# Editing a minibinder against an NYN domain-containing protein

The target is an NYN domain-containing protein from Aristophania vespae.

Target sequence: MLFSRNDKTSLFIDGLNLYHASRALGFEIDFKGLRQFFVENTHFIRANYYASMIESDEHSPLRPLADWLVYNGYHLIIKKAREYTDHCGKKRIKGGVSVDLAVDLLQQSKRLDHVVIMSGDSDLRRAVSALQDKGIRVTLISTIKTPQPMISNDLRRQADQFIELNDIAHHFIRTG

Starting binder: NKKKKKKEEEEAELIRQLMDLYFGPISSPGSGYGSSDVVFDFDDDVIKKMEEVIEKLEKLYKQ

Predicted complex (target, then binder):
Amino acid sequence: MLFSRNDKTSLFIDGLNLYHASRALGFEIDFKGLRQFFVENTHFIRANYYASMIESDEHSPLRPLADWLVYNGYHLIIKKAREYTDHCGKKRIKGGVSVDLAVDLLQQSKRLDHVVIMSGDSDLRRAVSALQDKGIRVTLISTIKTPQPMISNDLRRQADQFIELNDIAHHFIRTG
Amino acid sequence: NKKKKKKEEEEAELIRQLMDLYFGPISSPGSGYGSSDVVFDFDDDVIKKMEEVIEKLEKLYKQ
Repeated sequence: MLFSRNDKTSLFIDGLNLYHASRALGFEIDFKGLRQFFVENTHFIRANYYASMIESDEHSPLRPLADWLVYNGYHLIIKKAREYTDHCGKKRIKGGVSVDLAVDLLQQSKRLDHVVIMSGDSDLRRAVSALQDKGIRVTLISTIKTPQPMISNDLRRQADQFIELNDIAHHFIRTG
Repeated sequence: NKKKKKKEEEEAELIRQLMDLYFGPISSPGSGYGSSDVVFDFDDDVIKKMEEVIEKLEKLYKQ
């Protein structure tokens, strides 16, 4: 059984990872439907959404998106990205969310039976191992069905369960 | 209630457009699942389109 209504469950989403995974599979996520799927299938506690914000001024383009997600039941963790220019003149950002996600996994896990992570970053492997040492079941949702896999092998193999995103997406695909 | 549902559908479409404009230019070199050092191309055209979508959202919320 993939999920149980008896398991206290929180969802942890790497926003950039999920965006590119869904687009590479050819669909868009219905975020209302995504949260609802877990509400209906678990003893649902919280949906956490992680993204980096490229801050330029008070009119951040991420703010209306962030406000919409919060209004629709997502707990947002927004990290300010550090912008720099490389030696070739190309603008780069340094602001991955995996550290923030890993800290929150460990801090929130005390009240959870099951953790569901929508990410693929191998840097999460040690945090997953630490959760498992506490007796918490860990499910990873991502894709290996795209030309560039969206989850590392180390992370996928560490989890108690890996769910291929394409196999469950029909529950929360945006139609139209 | 058709009017409320239509407004929600319009809102969701504008949010979708904003996601594409924001996350689409952010690429991940290499494996495609790391996010520590990525490249983005927020040129003036993309920024202008973001502002247009935001204006549409603001107008929708005033209704």

Nothing here is measured: all structures and effects on binding are computed predictions.

1. Problem: The starting binder is the first reference. In its second helix, Ile54 touches target Pro61 and Pro64, while Leu57 grazes Pro64. Is Ile54Val/Leu57Glu bad news for binding?

Solution: Yes, predicted binding weakens, so the edits are dropped. Both new residues touch target Pro64, but valine misses Pro61. Lost nonpolar contact may be responsible, though the added charge could also matter.

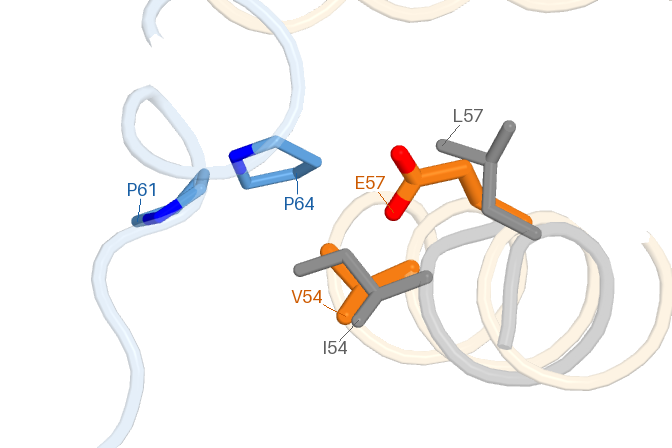
Ile54Val/Leu57Glu beside target Pro61 and Pro64, with old side chains gray, new ones orange and target residues blue. The close-ups each come from a single predicted structure, whose polar contacts are dashed; the text follows the consensus of the predictions, so the two can differ.

2. Problem: In the binder's first helix, Ile15 meets target Leu65 and Trp68, while Phe23 lies against target Gly15, Leu16 and Tyr19. Does Ile15Leu/Phe23Arg bring stronger binding than the reference?

Solution: No, predicted binding weakens greatly, and the reference stays. No reliable bound arrangement emerges. Burying arginine's charge in a largely nonpolar site is a plausible cause, but neither edit is tested alone.

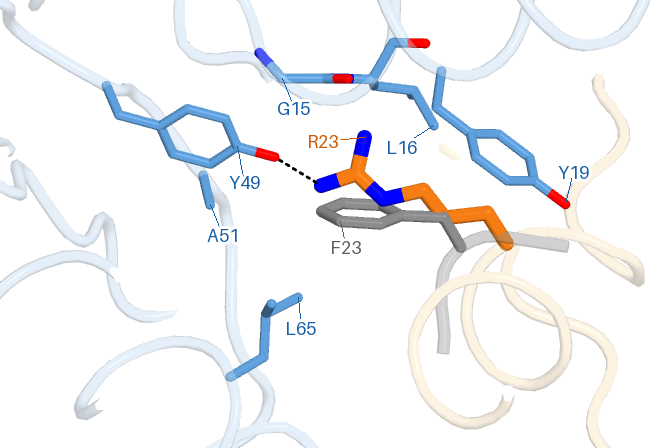
Phe23Arg with target Gly15, Leu16, Tyr19 and Leu65.

3. Problem: In the first helix, binder Ala12 grazes target Arg174, and binder Leu18 touches target Pro64. How does Ala12Val/Leu18Tyr affect affinity?

Solution: No discernible effect is predicted, and neither edit is kept. Valine reaches target Arg174, while tyrosine touches target Pro61, Pro64 and Leu65 and hydrogen-bonds to Pro61's backbone. Losses elsewhere, including binder Ile15's contact with target Leu65, may offset these gains.

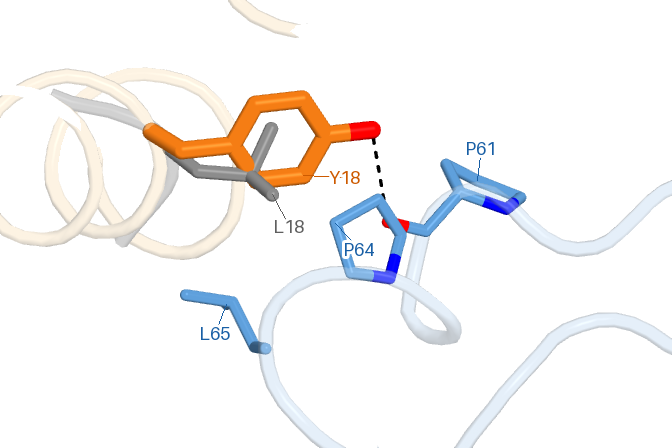
Leu18Tyr with target Pro61, Pro64 and Leu65.

4. Problem: Glu11, in the binder's first helix, rests against target Trp68. Is Glu11His enhancing, neutral or detrimental?

Solution: Neutral, by prediction, so glutamate stays. Histidine meets the same tryptophan, suggesting that this contact does not require a negative charge.

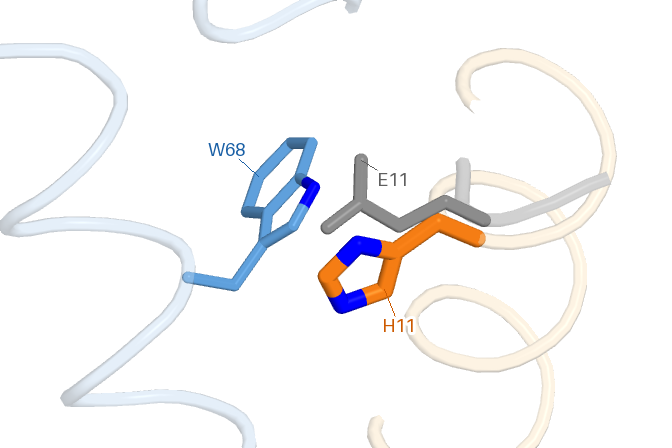
Glu11His beside target Trp68.

5. Problem: Binder Ala12 only brushes target Arg174. Is Ala12Val, by itself, bad news for binding?

Solution: No, the prediction is neither good nor bad, and alanine stays. Valine again makes fuller contact with the arginine, apparently too little to matter.

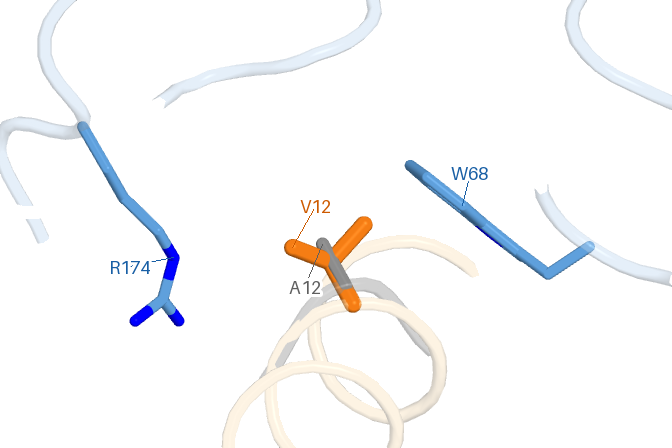
Ala12Val with target Trp68 and Arg174.

6. Problem: Ser31, in the loop after the binder's first helix, skims target Pro149. Does Ser31Gly strengthen binding?

Solution: No, predicted binding matches the reference, which stands. Glycine lightly brushes target Gln148, Pro149 and Met150, so the serine side chain probably contributes little in this design.

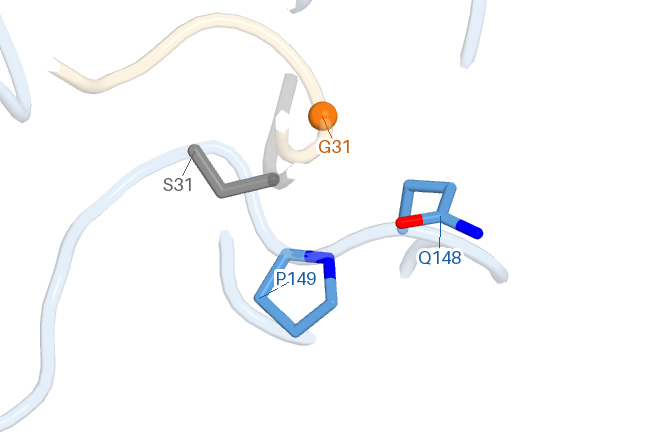
Ser31Gly near target Gln148 and Pro149.

7. Problem: In the first helix, binder Glu13 forms a salt bridge with target Arg174. Binder Arg16 forms one with target Glu28 but also lies against the like-charged Arg174. What does Glu13Asp/Arg16Gln do to affinity?

Solution: Predicted affinity increases, and this mutant becomes the reference. Aspartate keeps the bridge to target Arg174, while neutral glutamine touches both target residues. Relief of repulsion may outweigh the lost Glu28 bridge, although the edits are not separated. Binder Ser31 also gains contact with target Ile151 and Ser152.

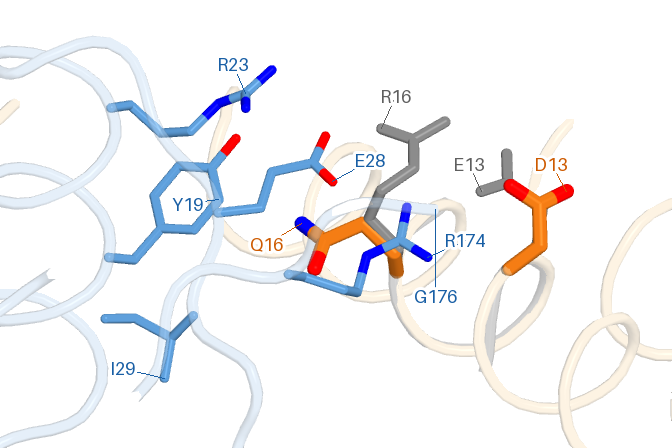
Glu13Asp/Arg16Gln with target Glu28, Ile29 and Arg174.

8. Problem: Binder loop residue Gly30 grazes target Asn17, Gln148, Pro149 and Met150. Is Gly30Trp enhancing, neutral or detrimental?

Solution: Detrimental to predicted affinity, so glycine stays. Tryptophan finds no lasting partner, and binder Ser31 loses its backbone hydrogen bond to target Pro149. The loop may need glycine's small size or flexibility.

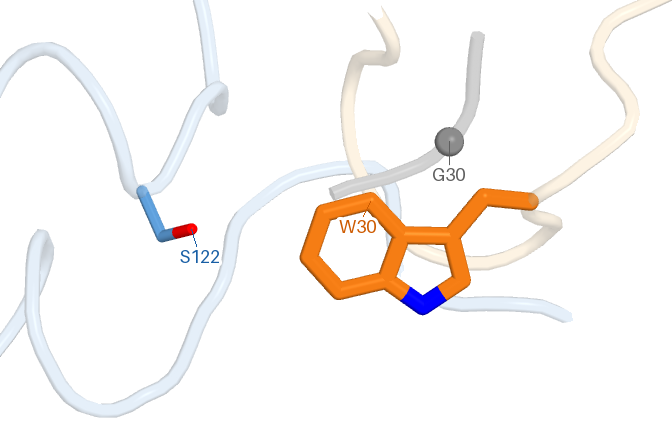
Gly30Trp with target Ser122, the old binder overlaid on the new pose.

9. Problem: Binder Asp20, in the first helix, hydrogen-bonds to target Tyr19 and pairs with target Arg23, close to the target's acidic Glu28. Val39, in the binder's strand, touches target Arg92. Is Asp20Phe/Val39Ala bad news for binding?

Solution: No, modelled binding is about the same, and the reference stays. Phenylalanine leans on target Arg23, while alanine scarcely reaches target Lys91 and Arg92. Losing aspartate's polar bonds may be balanced by removing its repulsion with Glu28.

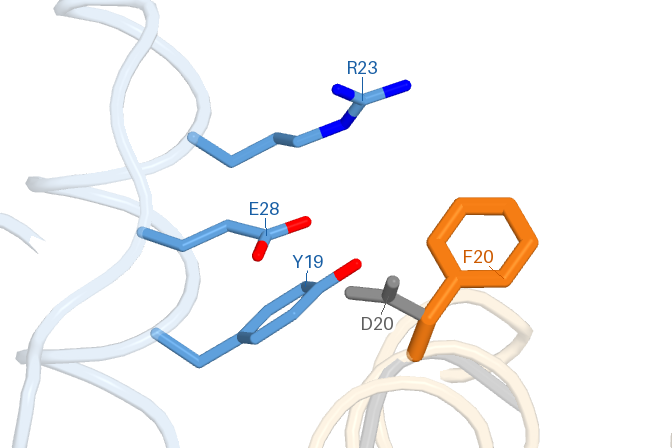
Asp20Phe with target Tyr19, Arg23 and Glu28.

10. Problem: Binder Asp20 and Phe23 both touch target Tyr19, and Phe23's backbone hydrogen-bonds to target His20. Does Asp20Ala/Phe23Tyr bring stronger binding?

Solution: No, computed binding matches the reference, and neither edit is kept. Alanine still touches target Tyr19, while tyrosine preserves phenylalanine's contacts and adds a hydrogen bond to target Tyr49. That bond may merely repay the cost of burying a hydroxyl or removing aspartate.

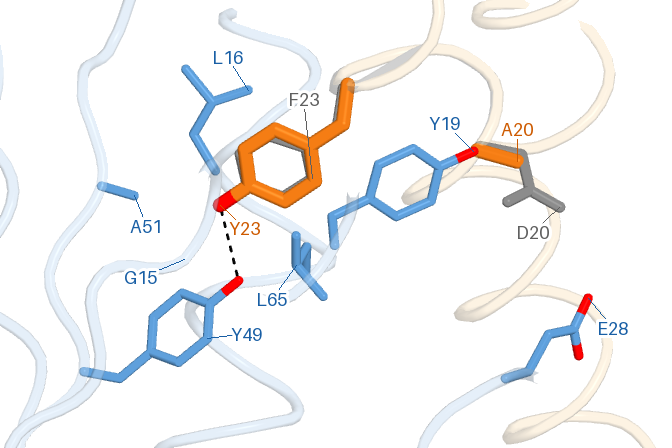
Asp20Ala/Phe23Tyr with target Leu16, Tyr19, Glu28 and Tyr49.

11. Problem: Tyr22, in the binder's first helix, hydrogen-bonds to the backbone of target Ser52 and Ile54 and nestles against target Ile54, Pro61 and Leu62. How does Tyr22Asp affect affinity?

Solution: Predicted affinity falls sharply, so tyrosine stays. The mutant cannot be placed reliably on the target. Aspartate is probably too short to reach those backbone groups, and it puts charge where a ring covered nonpolar surface.

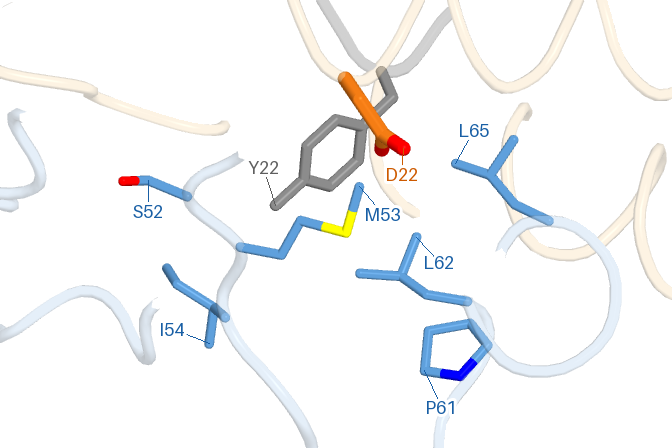
Tyr22Asp with target Ser52, Ile54, Pro61 and Leu62.

12. Problem: Binder Phe23 sits against target Gly15, Leu16 and Tyr19, and binder loop residue Pro29 touches target Leu16, His20 and Met150. Is Phe23Tyr/Pro29Lys enhancing, neutral or detrimental?

Solution: Detrimental in the prediction, and both edits are dropped. Tyrosine again bonds to target Tyr49, but lysine makes no stable contact. Since mutant 10 tolerates this tyrosine, losing proline's packing and rigidity is the likelier cause, though it is not tested alone.

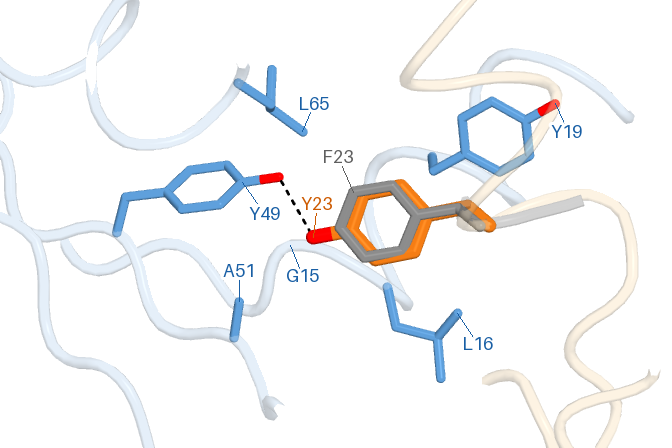
Phe23Tyr with target Leu16, Tyr19 and Tyr49.

13. Problem: Met19, in the binder's first helix, lies among target Tyr19, Phe31 and Leu65. Binder loop residue Ser28 touches target His20. Is Met19Asp/Ser28Thr bad news for binding?

Solution: Yes, predicted binding is far weaker, and the reference stands. Aspartate gains a salt bridge to target Arg23 but leaves target Phe31 and Leu65, while threonine only skims target Leu16 and His20. The bridge probably cannot replace methionine's hydrophobic contacts, although the loop edit may contribute.

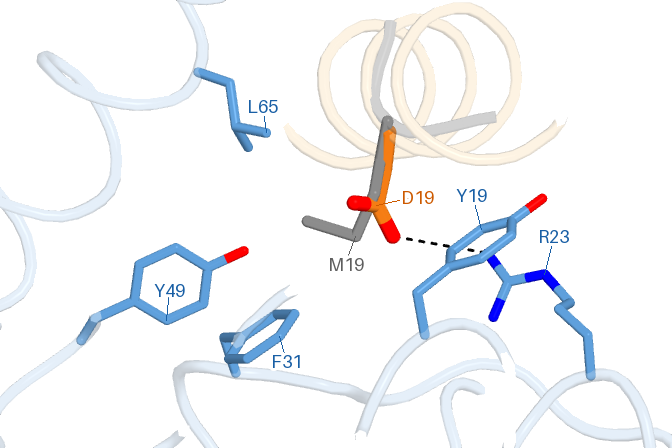
Met19Asp with target Tyr19, Arg23, Phe31 and Leu65.

14. Problem: Binder loop residue Ile26 touches target Leu16, Ile54 and Ile93. In the binder's strand, Val38 touches that same Ile93 and pairs with its backbone. Does Ile26Lys/Val38Ala strengthen binding?

Solution: No, modelled binding weakens, and neither edit is kept. The binder shifts, lysine finds no steady partner, and alanine's backbone pairs with target Gly95 instead. Together the edits probably break up a hydrophobic cluster that positions the strand.

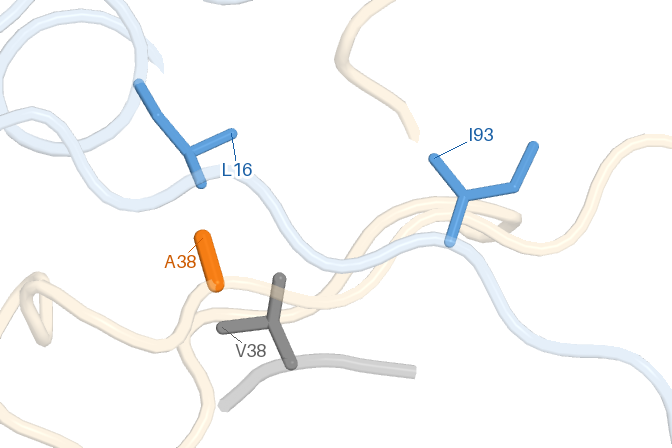
Val38Ala with target Leu16 and Ile93.

15. Problem: Asp37, in the binder's strand, touches target Lys94 and hydrogen-bonds to target Tyr84 and the backbone of target Gly95. What does Asp37Leu do to affinity?

Solution: Predicted affinity decreases, so aspartate stays. Leucine merely brushes target Arg92. Its side chain cannot form hydrogen bonds, which may explain the loss.

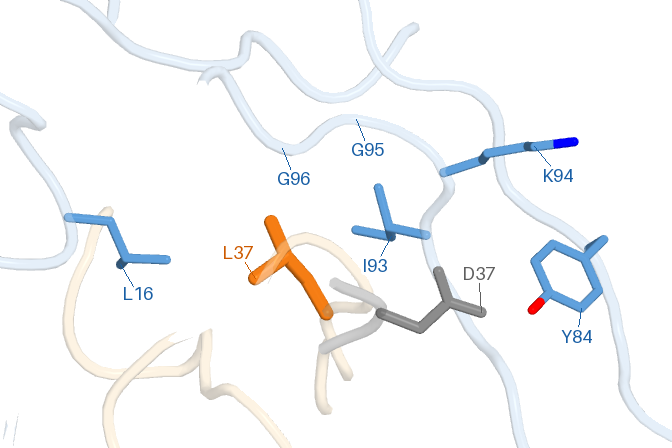
Asp37Leu with target Tyr84, Lys94 and Gly95.

16. Problem: Binder loop residue Gly34 has only faint contact with target Ser122 and Asp123. Is Gly34Tyr enhancing, neutral or detrimental?

Solution: Enhancing, by prediction, and this mutant becomes the reference. The ring settles against target Leu16, His20 and Met150, while binder Tyr33 gains a backbone hydrogen bond to target Asn17. Covering this largely nonpolar patch probably outweighs the contacts lost by binder Ile26, Ser28 and Pro29.

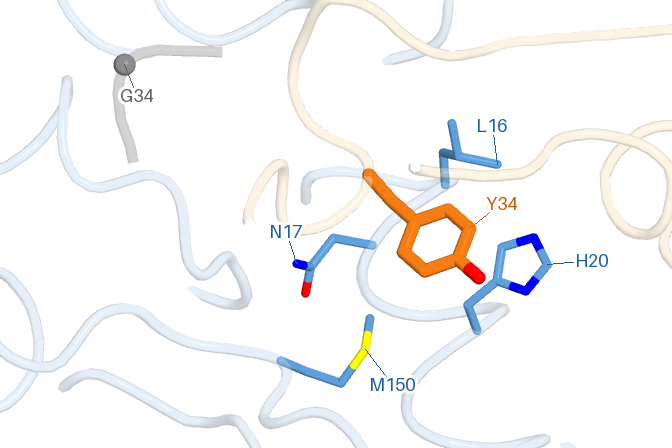
Gly34Tyr with target Leu16, Asn17, His20 and Met150, the old binder overlaid on the new pose.

17. Problem: Binder loop residue Ser35 touches target Asp121 and shares a backbone hydrogen bond with target Gly96. Is Ser35Phe bad news for binding?

Solution: Yes, binding is expected to weaken, so serine stays. Phenylalanine holds no lasting contact, and binder Tyr34 replaces its neighbour Tyr33 against target Gly120, Ile151 and Ser152. The added bulk seems to push the loop into a poorer arrangement.

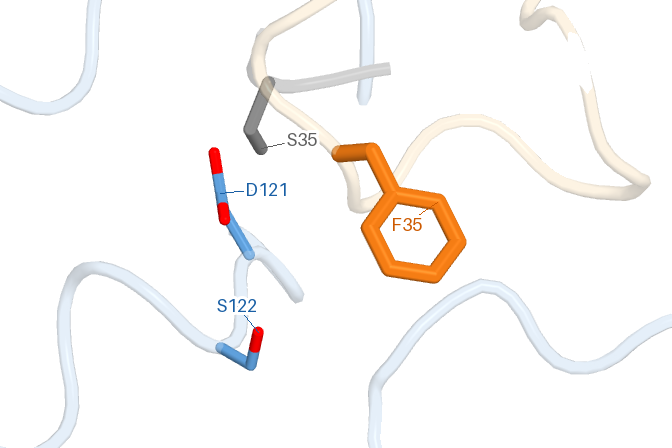
Ser35Phe with target Asp121 and Ser122, the old binder overlaid on the new pose.

The best design overall carries Glu13Asp/Arg16Gln/Gly34Tyr and is predicted to bind far better than the starting binder.

Final binder: NKKKKKKEEEEADLIQQLMDLYFGPISSPGSGYYSSDVVFDFDDDVIKKMEEVIEKLEKLYKQ

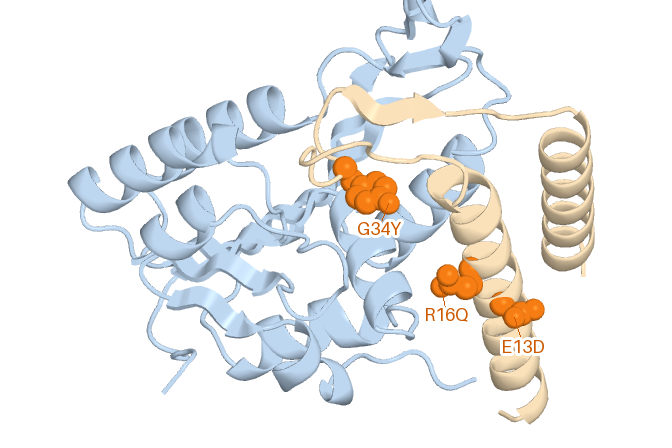
The final complex, with the target pale blue, the binder pale orange and side chains that differ from the start as orange spheres.

Against this target, the predictions favor large hydrophobic and aromatic side chains along the binder's first helix. Tyr22 has the clearest support, combining ring packing with hydrogen bonds to the target's backbone. Paired edits suggest keeping position 19 nonpolar and position 23 aromatic. Near target Arg174, the favored binder combination is acidic Asp13 with neutral Gln16. Binder positions 11, 12, 18, 20, 31 and 39 tolerate the edits tried, without benefit.

In the binder's loop and strand, the predictions favor tyrosine at 34, covering target Leu16, His20 and Met150, with small residues at 30 and 35 and aspartate over leucine at 37. Paired edits also support keeping binder Ile26, Pro29 and Val38, with the strand paired to target Ile93. The predictions argue against putting charge into hydrophobic contacts or adding bulky rings at binder positions 30 and 35, and an extra hydrogen bond or salt bridge does not guarantee stronger predicted binding.